Scientist: How does a nanobody grip a mostly helical surface where charged side chains lie among leucines and isoleucines? Covering the greasy groups can also strip water from the charges, which then need new partners. Our target is a LuxR family transcriptional regulatory protein from Nitrobacteraceae, possibly just one domain of it.

The target sequence is MNVQNHALTDRQQAVCDLLIQGLSNKEISERLGISHRTVEAHRVAVFRKYGVRNVVELVRILLSTKGEVHG

The starting nanobody is QVQLVETGGGLVQPGGSLRLSCTASGFTIDIGRMHWVRQAPGKGLEWLSSISGYLGFPSYADSVKGRFTISRDNAKNTLYLQMNSLQPDDTAVYFCARADLASDSGALAYWGQGTQVTVSS

Here is the predicted structure of the unmutated complex.
């Protein structure tokens, strides 16, 4: 089953979720059962897809988007 | 061990509503993406909806947008699909599903048993 219209793959989404909760690359690697190298690659991909440079900017964009739903 | 269990299917008249539940174990549903998929009699799988991310952003197929609402209760580790304005074409087995996040494939690897929804007068 191919799922269309998602900016992030399911794995990239999982990395994104753990990043914004403050997990380290080691913790993400252990949690998802993937290598540190793979975590770093997905981290870079997530930042690129959102046009951000770091986790703080990522959280800001995501909370801004969620605020529209609540607000 | 990952398990998904759907409930809430049944027989409903056209125009009616149902709420499906999917209880997950072995992982937390707020990491990655959870999906609803259905299979009508004699048809292939049709993706319906997903809810993604720690913050819970929903997405919908055009065929159900406006009628179906995906949601979840993270404390109960349970995914929901509220289905309104049901029509006979919505008759199907409904599944919740998830990718194997340790795999490169991106394919939906974990599925519940499915719950039958029948819309008939």
């Amino acid at each position: 089953m191919n799922v269309q219209n998602h900016a992030l793959t399911d794995r990239q989404q999982a990395v994104c979720d753990l990043l914004i909760q403050g997990l380290s690359n080691k913790e993400i690697s252990e949690r998802l059962g993937i290598s540190h190298r793979t975590v770093e690659a997905h981290r870079v991909a997530v930042f690129r897809k959102y046009g951000v440079r770091n986790v703080v900017e990522l959280v800001r964009i995501l909370l801004s988007t969620k605020g529209e739903v609540h607000g | 061990q990952v398990q998904l269990v759907e409930t809430g299917g049944g027989l409903v008249q056209p125009g009616g509503s149902l709420r499906l539940s999917c209880t997950a174990s072995g992982f937390t549903i707020d990491i990655g993406r959870m999906h609803w998929v259905r299979q009508a009699p004699g048809k292939g799988l049709e993706w319906l909806s997903s809810i993604s991310g720690y913050l819970g952003f929903p997405s919908y197929a055009d065929s159900v947008k406006g009628r179906f609402t995906i949601s979840r209760d993270n404390a109960k580790n349970t995914l929901y699909l509220q289905m309104n304005s049901l029509q006979p074409d919505d008759t199907a087995v409904y599944f919740c599903a998830r990718a194997d996040l340790a795999s490169d494939s991106g394919a939906l690897a974990y599925w519940g048993q499915g719950t039958q929804v029948t819309v008939s007068s």

Colleague: All structures and binding effects here are computed, and none has been checked by experiment. Numbering is sequential along each chain, with no antibody scheme. Each trial starts from the incumbent, the best design so far, and is compared with it.

Scientist: What happens with L55F/L101F, in CDR2 and CDR3?

Colleague: The pair is expected to enhance affinity and becomes the incumbent. Binder Phe55 keeps leucine's contacts with target Leu62, Leu63 and Lys66 and adds Ile20. Binder Phe101 still covers target Asp10, Ala14 and Leu32, and now packs against Arg11 as well as making a backbone hydrogen bond to it. Binder residues 55 and 56 lose their backbone bonds to target Lys66. The broader rings probably outweigh that cost, though neither mutation can take the credit alone.

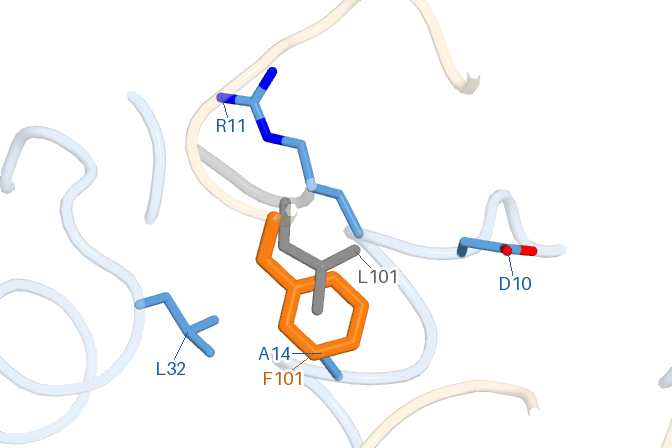
L101F beside target Asp10, Arg11, Ala14 and Leu32, with the old side chain gray, the new one orange and target residues blue. In every panel, a dashed line is a polar contact in that particular model; the text goes by what most predictions agree on, which may be fewer bonds.

Scientist: And R33Y/S52V, in CDR1 and CDR2?

Colleague: That is a large predicted loss. Binder Tyr33 preserves arginine's hydrogen bond to the target Leu8 backbone and its packing against Asp10 and Gln13, but cannot form the salt bridge to Asp10. Binder His35 also loses its hydrogen bond to that aspartate. Valine at 52 meets target Gln13 as serine does, so I suspect the unpartnered carboxylate, although the mutations aren't separated.

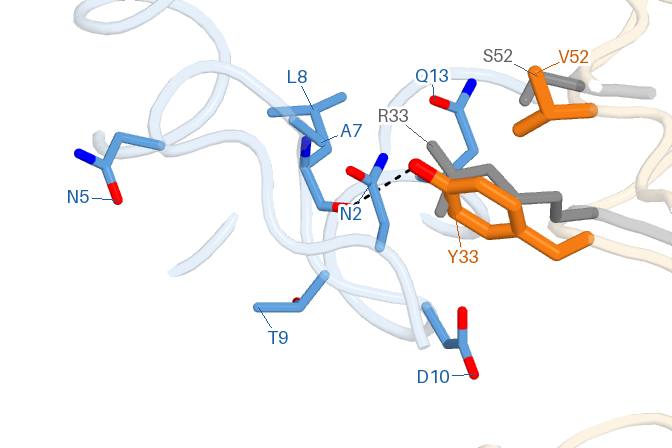
R33Y/S52V with target Leu8, Asp10 and Gln13.

Scientist: How does Y54P/F55L fare in CDR2?

Colleague: It is computed to be unfavorable. Binder Tyr54 lies against target Ile20 and Gln21 and makes a backbone hydrogen bond to Asp17. Proline, which has no amide hydrogen, touches Asp17 and Ile20 without that bond, though binder Gly53 picks one up. Leucine at 55 reaches only target Leu62 and Leu63, giving up Ile20 and Lys66. Together the smaller residues seem to cover this patch less well.

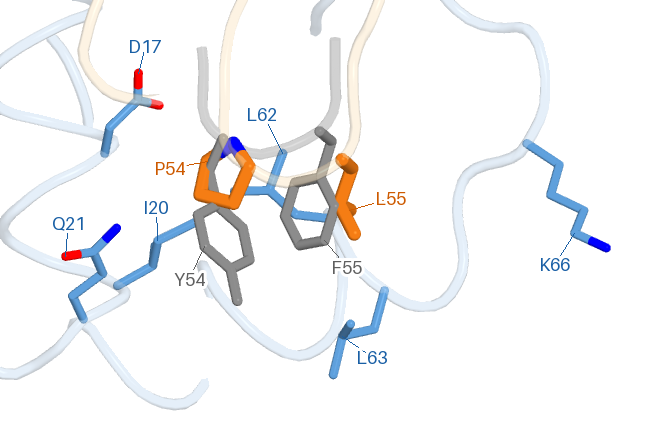
Y54P/F55L with target Asp17, Ile20, Gln21, Leu62, Leu63 and Lys66.

Scientist: What about R33L/A99K, which moves a positive charge from CDR1 to CDR3?

Colleague: It is expected to reduce affinity sharply. Binder Leu33 still rests against target Asp10 and Gln13, but lacks both the salt bridge and the bond to the Leu8 backbone. Binder Lys99 adds its own salt bridge to target Asp10, where alanine only packs. Apparently a charge supplied from there doesn't replace everything the arginine does.

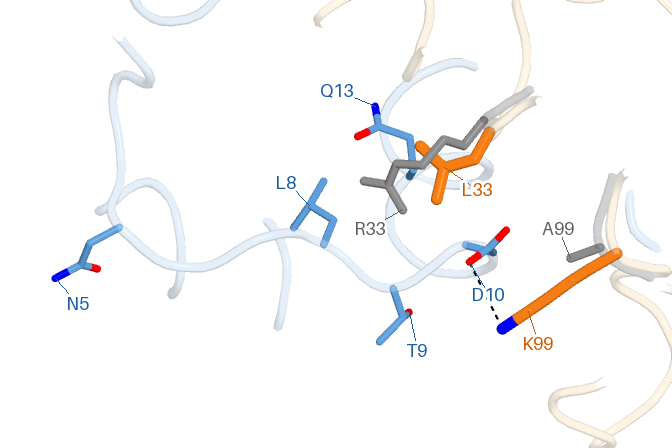
R33L/A99K with target Leu8, Asp10 and Gln13.

Scientist: What does G32Q do in CDR1?

Colleague: It brings a large predicted loss. Binder Gly32 makes a backbone hydrogen bond to target Asp17, whereas the glutamine variant cannot be placed reliably on the target. There are no new contacts to interpret, but such a close backbone approach may leave no room for a side chain.

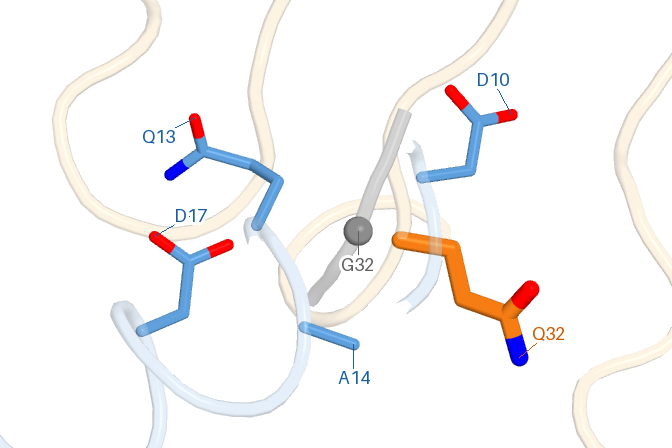
G32Q with target Asp10, Gln13, Ala14 and Asp17.

Scientist: And I31K/D104E, in CDR1 and CDR3?

Colleague: That pair is computed to be strongly unfavorable, and its binding geometry is uncertain. In the incumbent, Ile31 sits on target Ala14 and Leu18, while binder Asp104 only grazes target Arg11. Putting lysine's charge on a nonpolar patch is the likelier problem, but this trial cannot clear the glutamate.

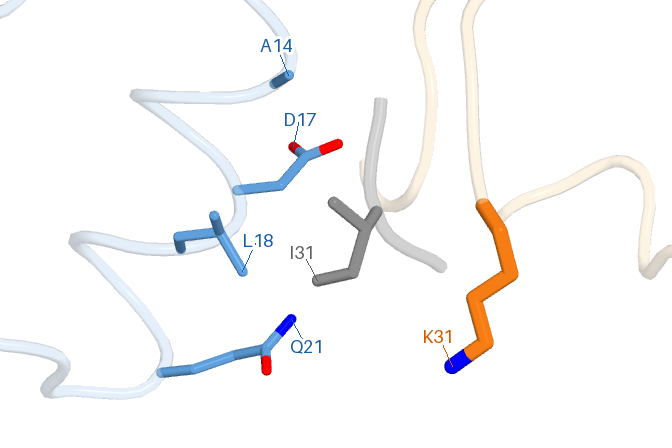
I31K with target Ala14, Asp17, Leu18 and Gln21.

Scientist: F55S/D104Y removes a ring from CDR2 and adds one to CDR3. What follows?

Colleague: A large predicted loss. Binder Ser55 merely brushes target Lys66 and leaves Ile20, Leu62 and Leu63. Its neighbors loosen too: binder Tyr54 loses target Gln21, and binder Phe57 loses target Lys66. The new Tyr104 does pack against target Arg11, but that seems poor compensation for uncovering the hydrophobic patch.

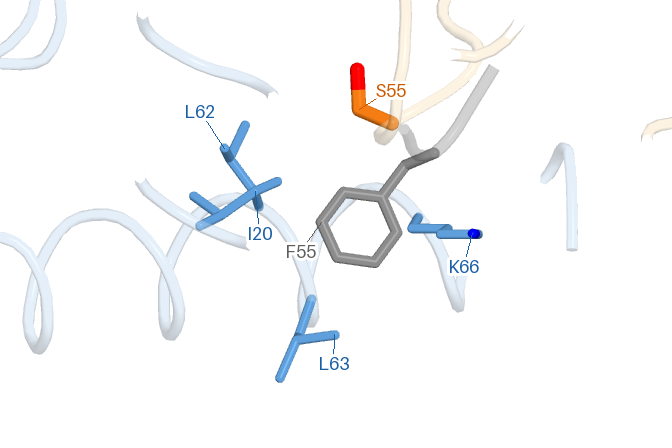
F55S with target Ile20, Leu62, Leu63 and Lys66.

Scientist: What about F101Q alone, in CDR3?

Colleague: It is expected to reduce affinity. Glutamine still reaches target Ala14 and Leu32, but loses the packing against Asp10 and Arg11 and the backbone hydrogen bond to Arg11. The rigid ring may both cover more surface and hold the loop where its backbone can bond.

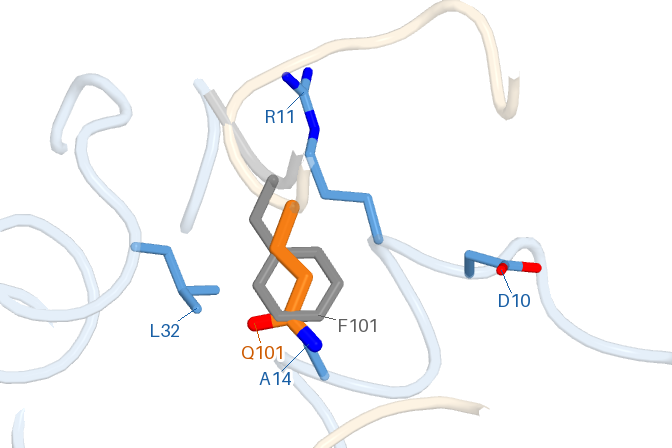
F101Q with target Asp10, Arg11, Ala14 and Leu32.

Scientist: How does R33Q, polar but neutral, do in CDR1?

Colleague: It is computed to be very unfavorable. Glutamine keeps the packing against target Asp10 and Gln13 and even hydrogen bonds to Asp10, but the salt bridge and the bond to the Leu8 backbone are gone. This single mutation isolates binder Arg33, suggesting that its charge and reach matter beyond simple polarity.

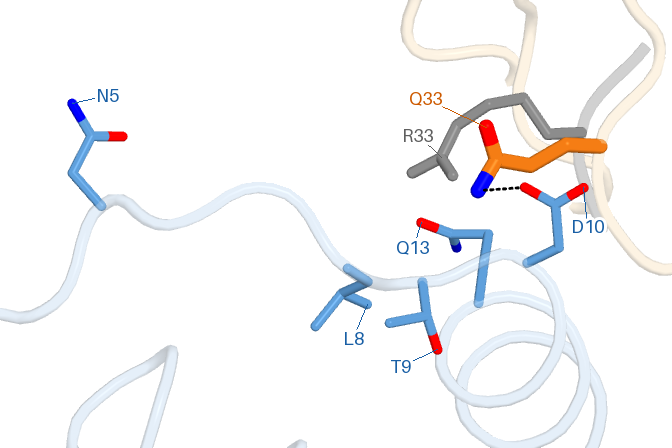
R33Q with target Leu8, Asp10 and Gln13.

Scientist: And G53I, in CDR2?

Colleague: Predicted affinity is essentially unchanged, so the incumbent stays. Glycine skims target Gln13 and Asp17, while isoleucine finds no consistent partner. Binder Asp30 gains a salt bridge to target Arg31. Against that, binder Tyr54 loses its backbone bond to target Asp17, and binder Arg33 and Phe57 stop packing against target Asp10 and Lys66, respectively. These changes may roughly cancel.

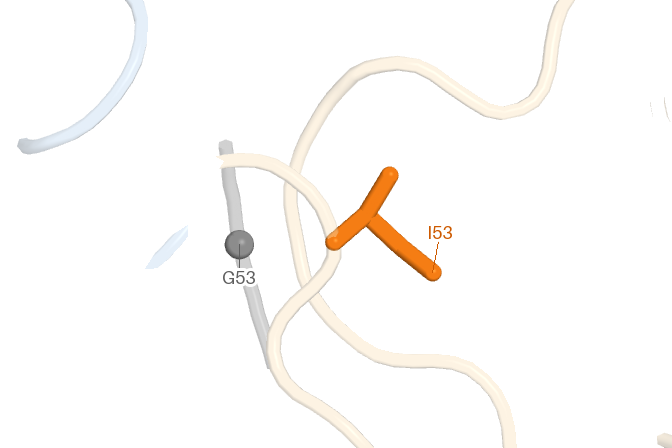
G53I, with the old binder overlaid on the new pose and no target residue near enough to draw.

Scientist: What comes of A99R, in CDR3?

Colleague: A predicted loss. Arginine keeps alanine's contact with target Asp10 and adds a salt bridge, so the contacts don't explain the result. Perhaps a bulky cation is costly beside an aspartate already served by binder Arg33 and His35.

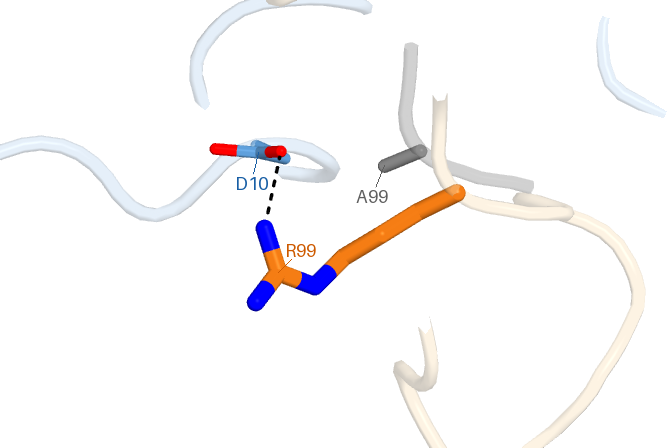
A99R with target Asp10.

Scientist: And F57L, in CDR2?

Colleague: That mutation is expected to reduce affinity. Binder Phe57 lies across target Thr65, Lys66 and Val69, whereas leucine makes only glancing contact with Lys66. Both are hydrophobic, so the ring's size and shape probably make the difference.

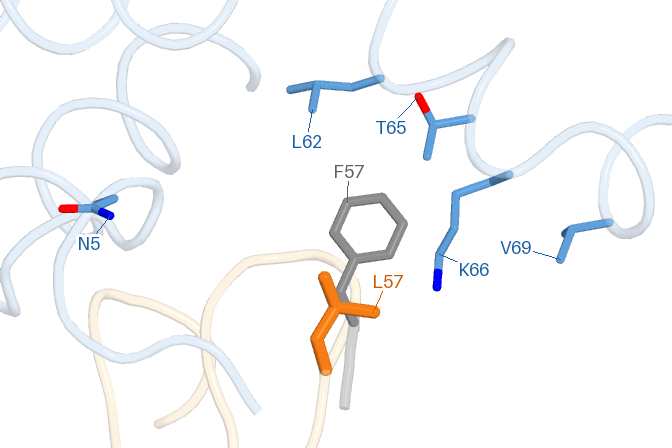
F57L with target Leu62, Thr65, Lys66 and Val69.

Scientist: What does a positive charge in CDR1 do, with G32R?

Colleague: It is computed to be strongly unfavorable. One might imagine arginine pairing with target Asp17, the partner of glycine's backbone, but no dependable bound arrangement emerges. A complementary charge presumably helps only if the side chain fits.

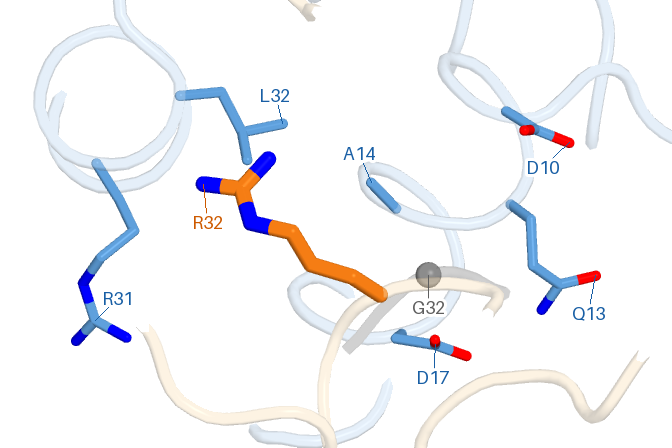
G32R with target Asp10, Gln13, Ala14, Asp17, Arg31 and Leu32.

Scientist: And the shorter histidine, G32H?

Colleague: The predicted loss is again large, with no trustworthy placement to compare against glycine's bond to target Asp17. Three chemically different replacements behave alike, which points to a need for glycine's small size or backbone freedom. All three are fairly bulky, though, so they don't settle whether alanine would fit.

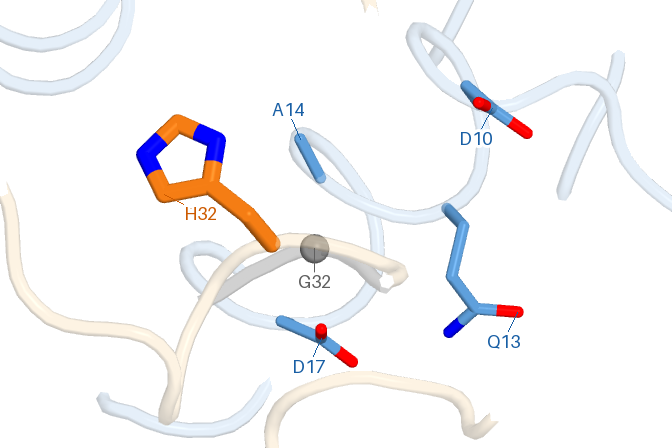
G32H with target Asp10, Gln13, Ala14 and Asp17.

Scientist: What about S52T, in CDR2?

Colleague: It is computed to be favorable and joins Phe55 and Phe101 in the new incumbent. Threonine packs against target Gln13, as serine does. Nearby, binder Gly53 gains a backbone hydrogen bond to target Asp17, while binder Arg33 loses its packing against target Asp10 but keeps the salt bridge. The branched side chain may steady the loop in a shape that presents its backbone to Asp17.

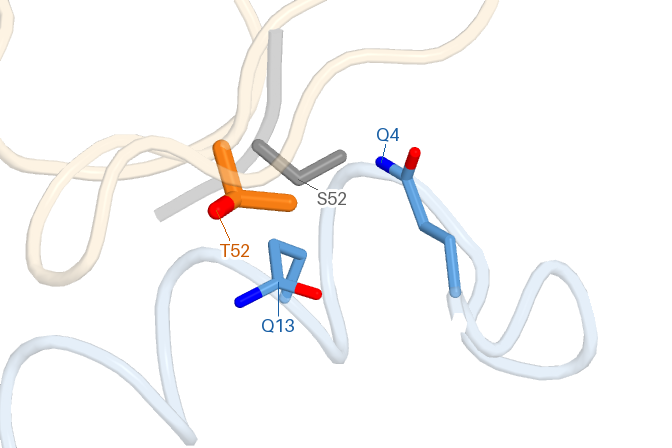
S52T with target Gln4 and Gln13.

Scientist: How does Y54M/S59H fare, also in CDR2?

Colleague: It is expected to reduce affinity greatly. Binder Met54 keeps the backbone bond to target Asp17 and the contacts with Ile20 and Gln21, but lacks tyrosine's packing against Asp17. Binder Gly53 and Phe55 lose the backbone bonds they make in this incumbent to target Asp17 and Lys66. Binder His59 meets target His6 more fully than serine does, and binder Arg33 regains packing against target Asp10. Those additions seem not to offset a disturbed loop, for which either mutation could be responsible.

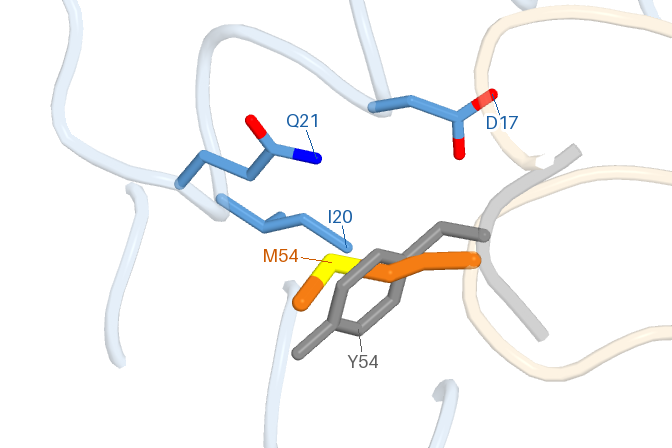
Y54M with target Asp17, Ile20 and Gln21.

Scientist: And D30G/F55Y, in CDR1 and CDR2?

Colleague: That gives a predicted loss. Binder position 30 hardly reaches target Asp17 and Gln21 as either residue. Binder Tyr55 covers target Ile20, Leu62, Leu63 and Lys66 like phenylalanine, but drops the backbone bond to Lys66. The hydroxyl may sit poorly on a greasy patch, or glycine may loosen CDR1; the trial cannot distinguish these.

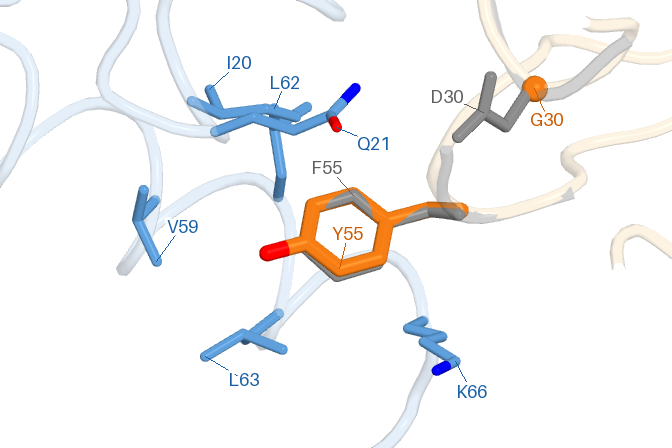
D30G/F55Y with target Ile20, Gln21, Leu62, Leu63 and Lys66.

Scientist: What does S103T do in CDR3?

Colleague: It is computed to be about neutral, and the incumbent is kept. Serine only brushes target Arg11. Threonine makes a backbone hydrogen bond to it, and binder Phe101 and Asp104 gain packing against it too. The contacts don't explain the lack of benefit, though interactions with a flexible arginine may be worth little in water.

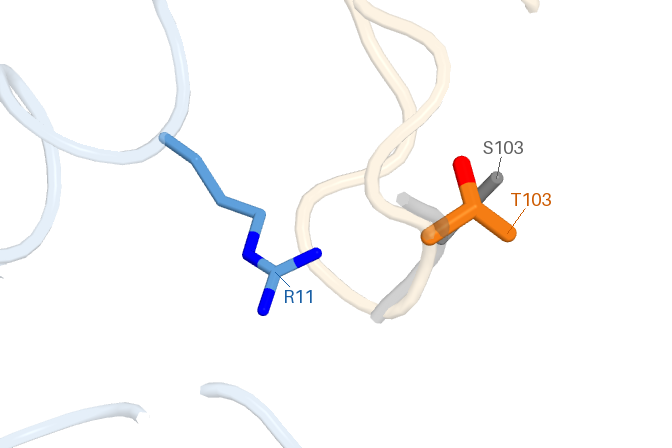
S103T with target Arg11.

Scientist: Which design comes out best overall?

Colleague: The one carrying S52T/L55F/L101F. It represents a large predicted gain over the start, with moderate confidence in the modeled interface.

Its sequence is QVQLVETGGGLVQPGGSLRLSCTASGFTIDIGRMHWVRQAPGKGLEWLSSITGYFGFPSYADSVKGRFTISRDNAKNTLYLQMNSLQPDDTAVYFCARADFASDSGALAYWGQGTQVTVSS

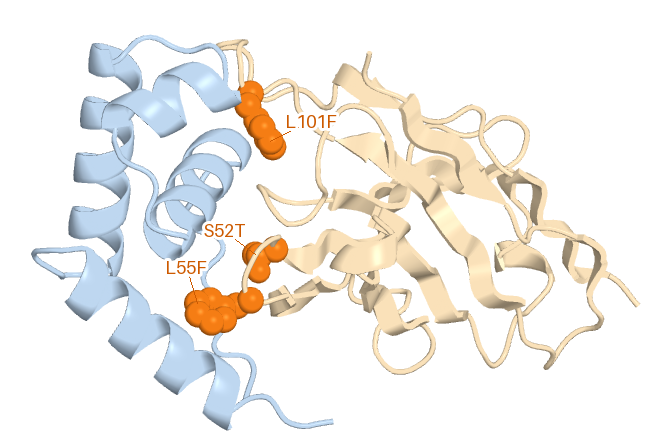
The whole final complex, with the target pale blue, the binder pale orange and the S52T/L55F/L101F side chains as orange spheres.

Scientist: So what does this target want from a binder?

Colleague: The predictions favor precise partners for two target aspartates. Asp10 takes a salt bridge from binder Arg33 and a hydrogen bond from binder His35, with a small alanine at 99 alongside. Asp17 takes backbone hydrogen bonds from binder Gly32, Gly53 and Tyr54, with threonine preferred to serine at 52.

Around these they favor broad nonpolar cover: binder Phe55 on target Ile20, Leu62 and Leu63, flanked by the binder's Tyr54 and Phe57 rings; binder Phe101 on target Ala14 and Leu32; and binder Ile31 on target Ala14 and Leu18. The evidence for positions 31, 54 and 55 comes only from paired mutations.

They argue against bulk at binder position 32, replacing Arg33, a long cation at 99, and trading the interface rings for smaller or more polar side chains. Added salt bridges or hydrogen bonds do not by themselves ensure a predicted gain, so weigh each against the backbone bonds and packing it might disturb.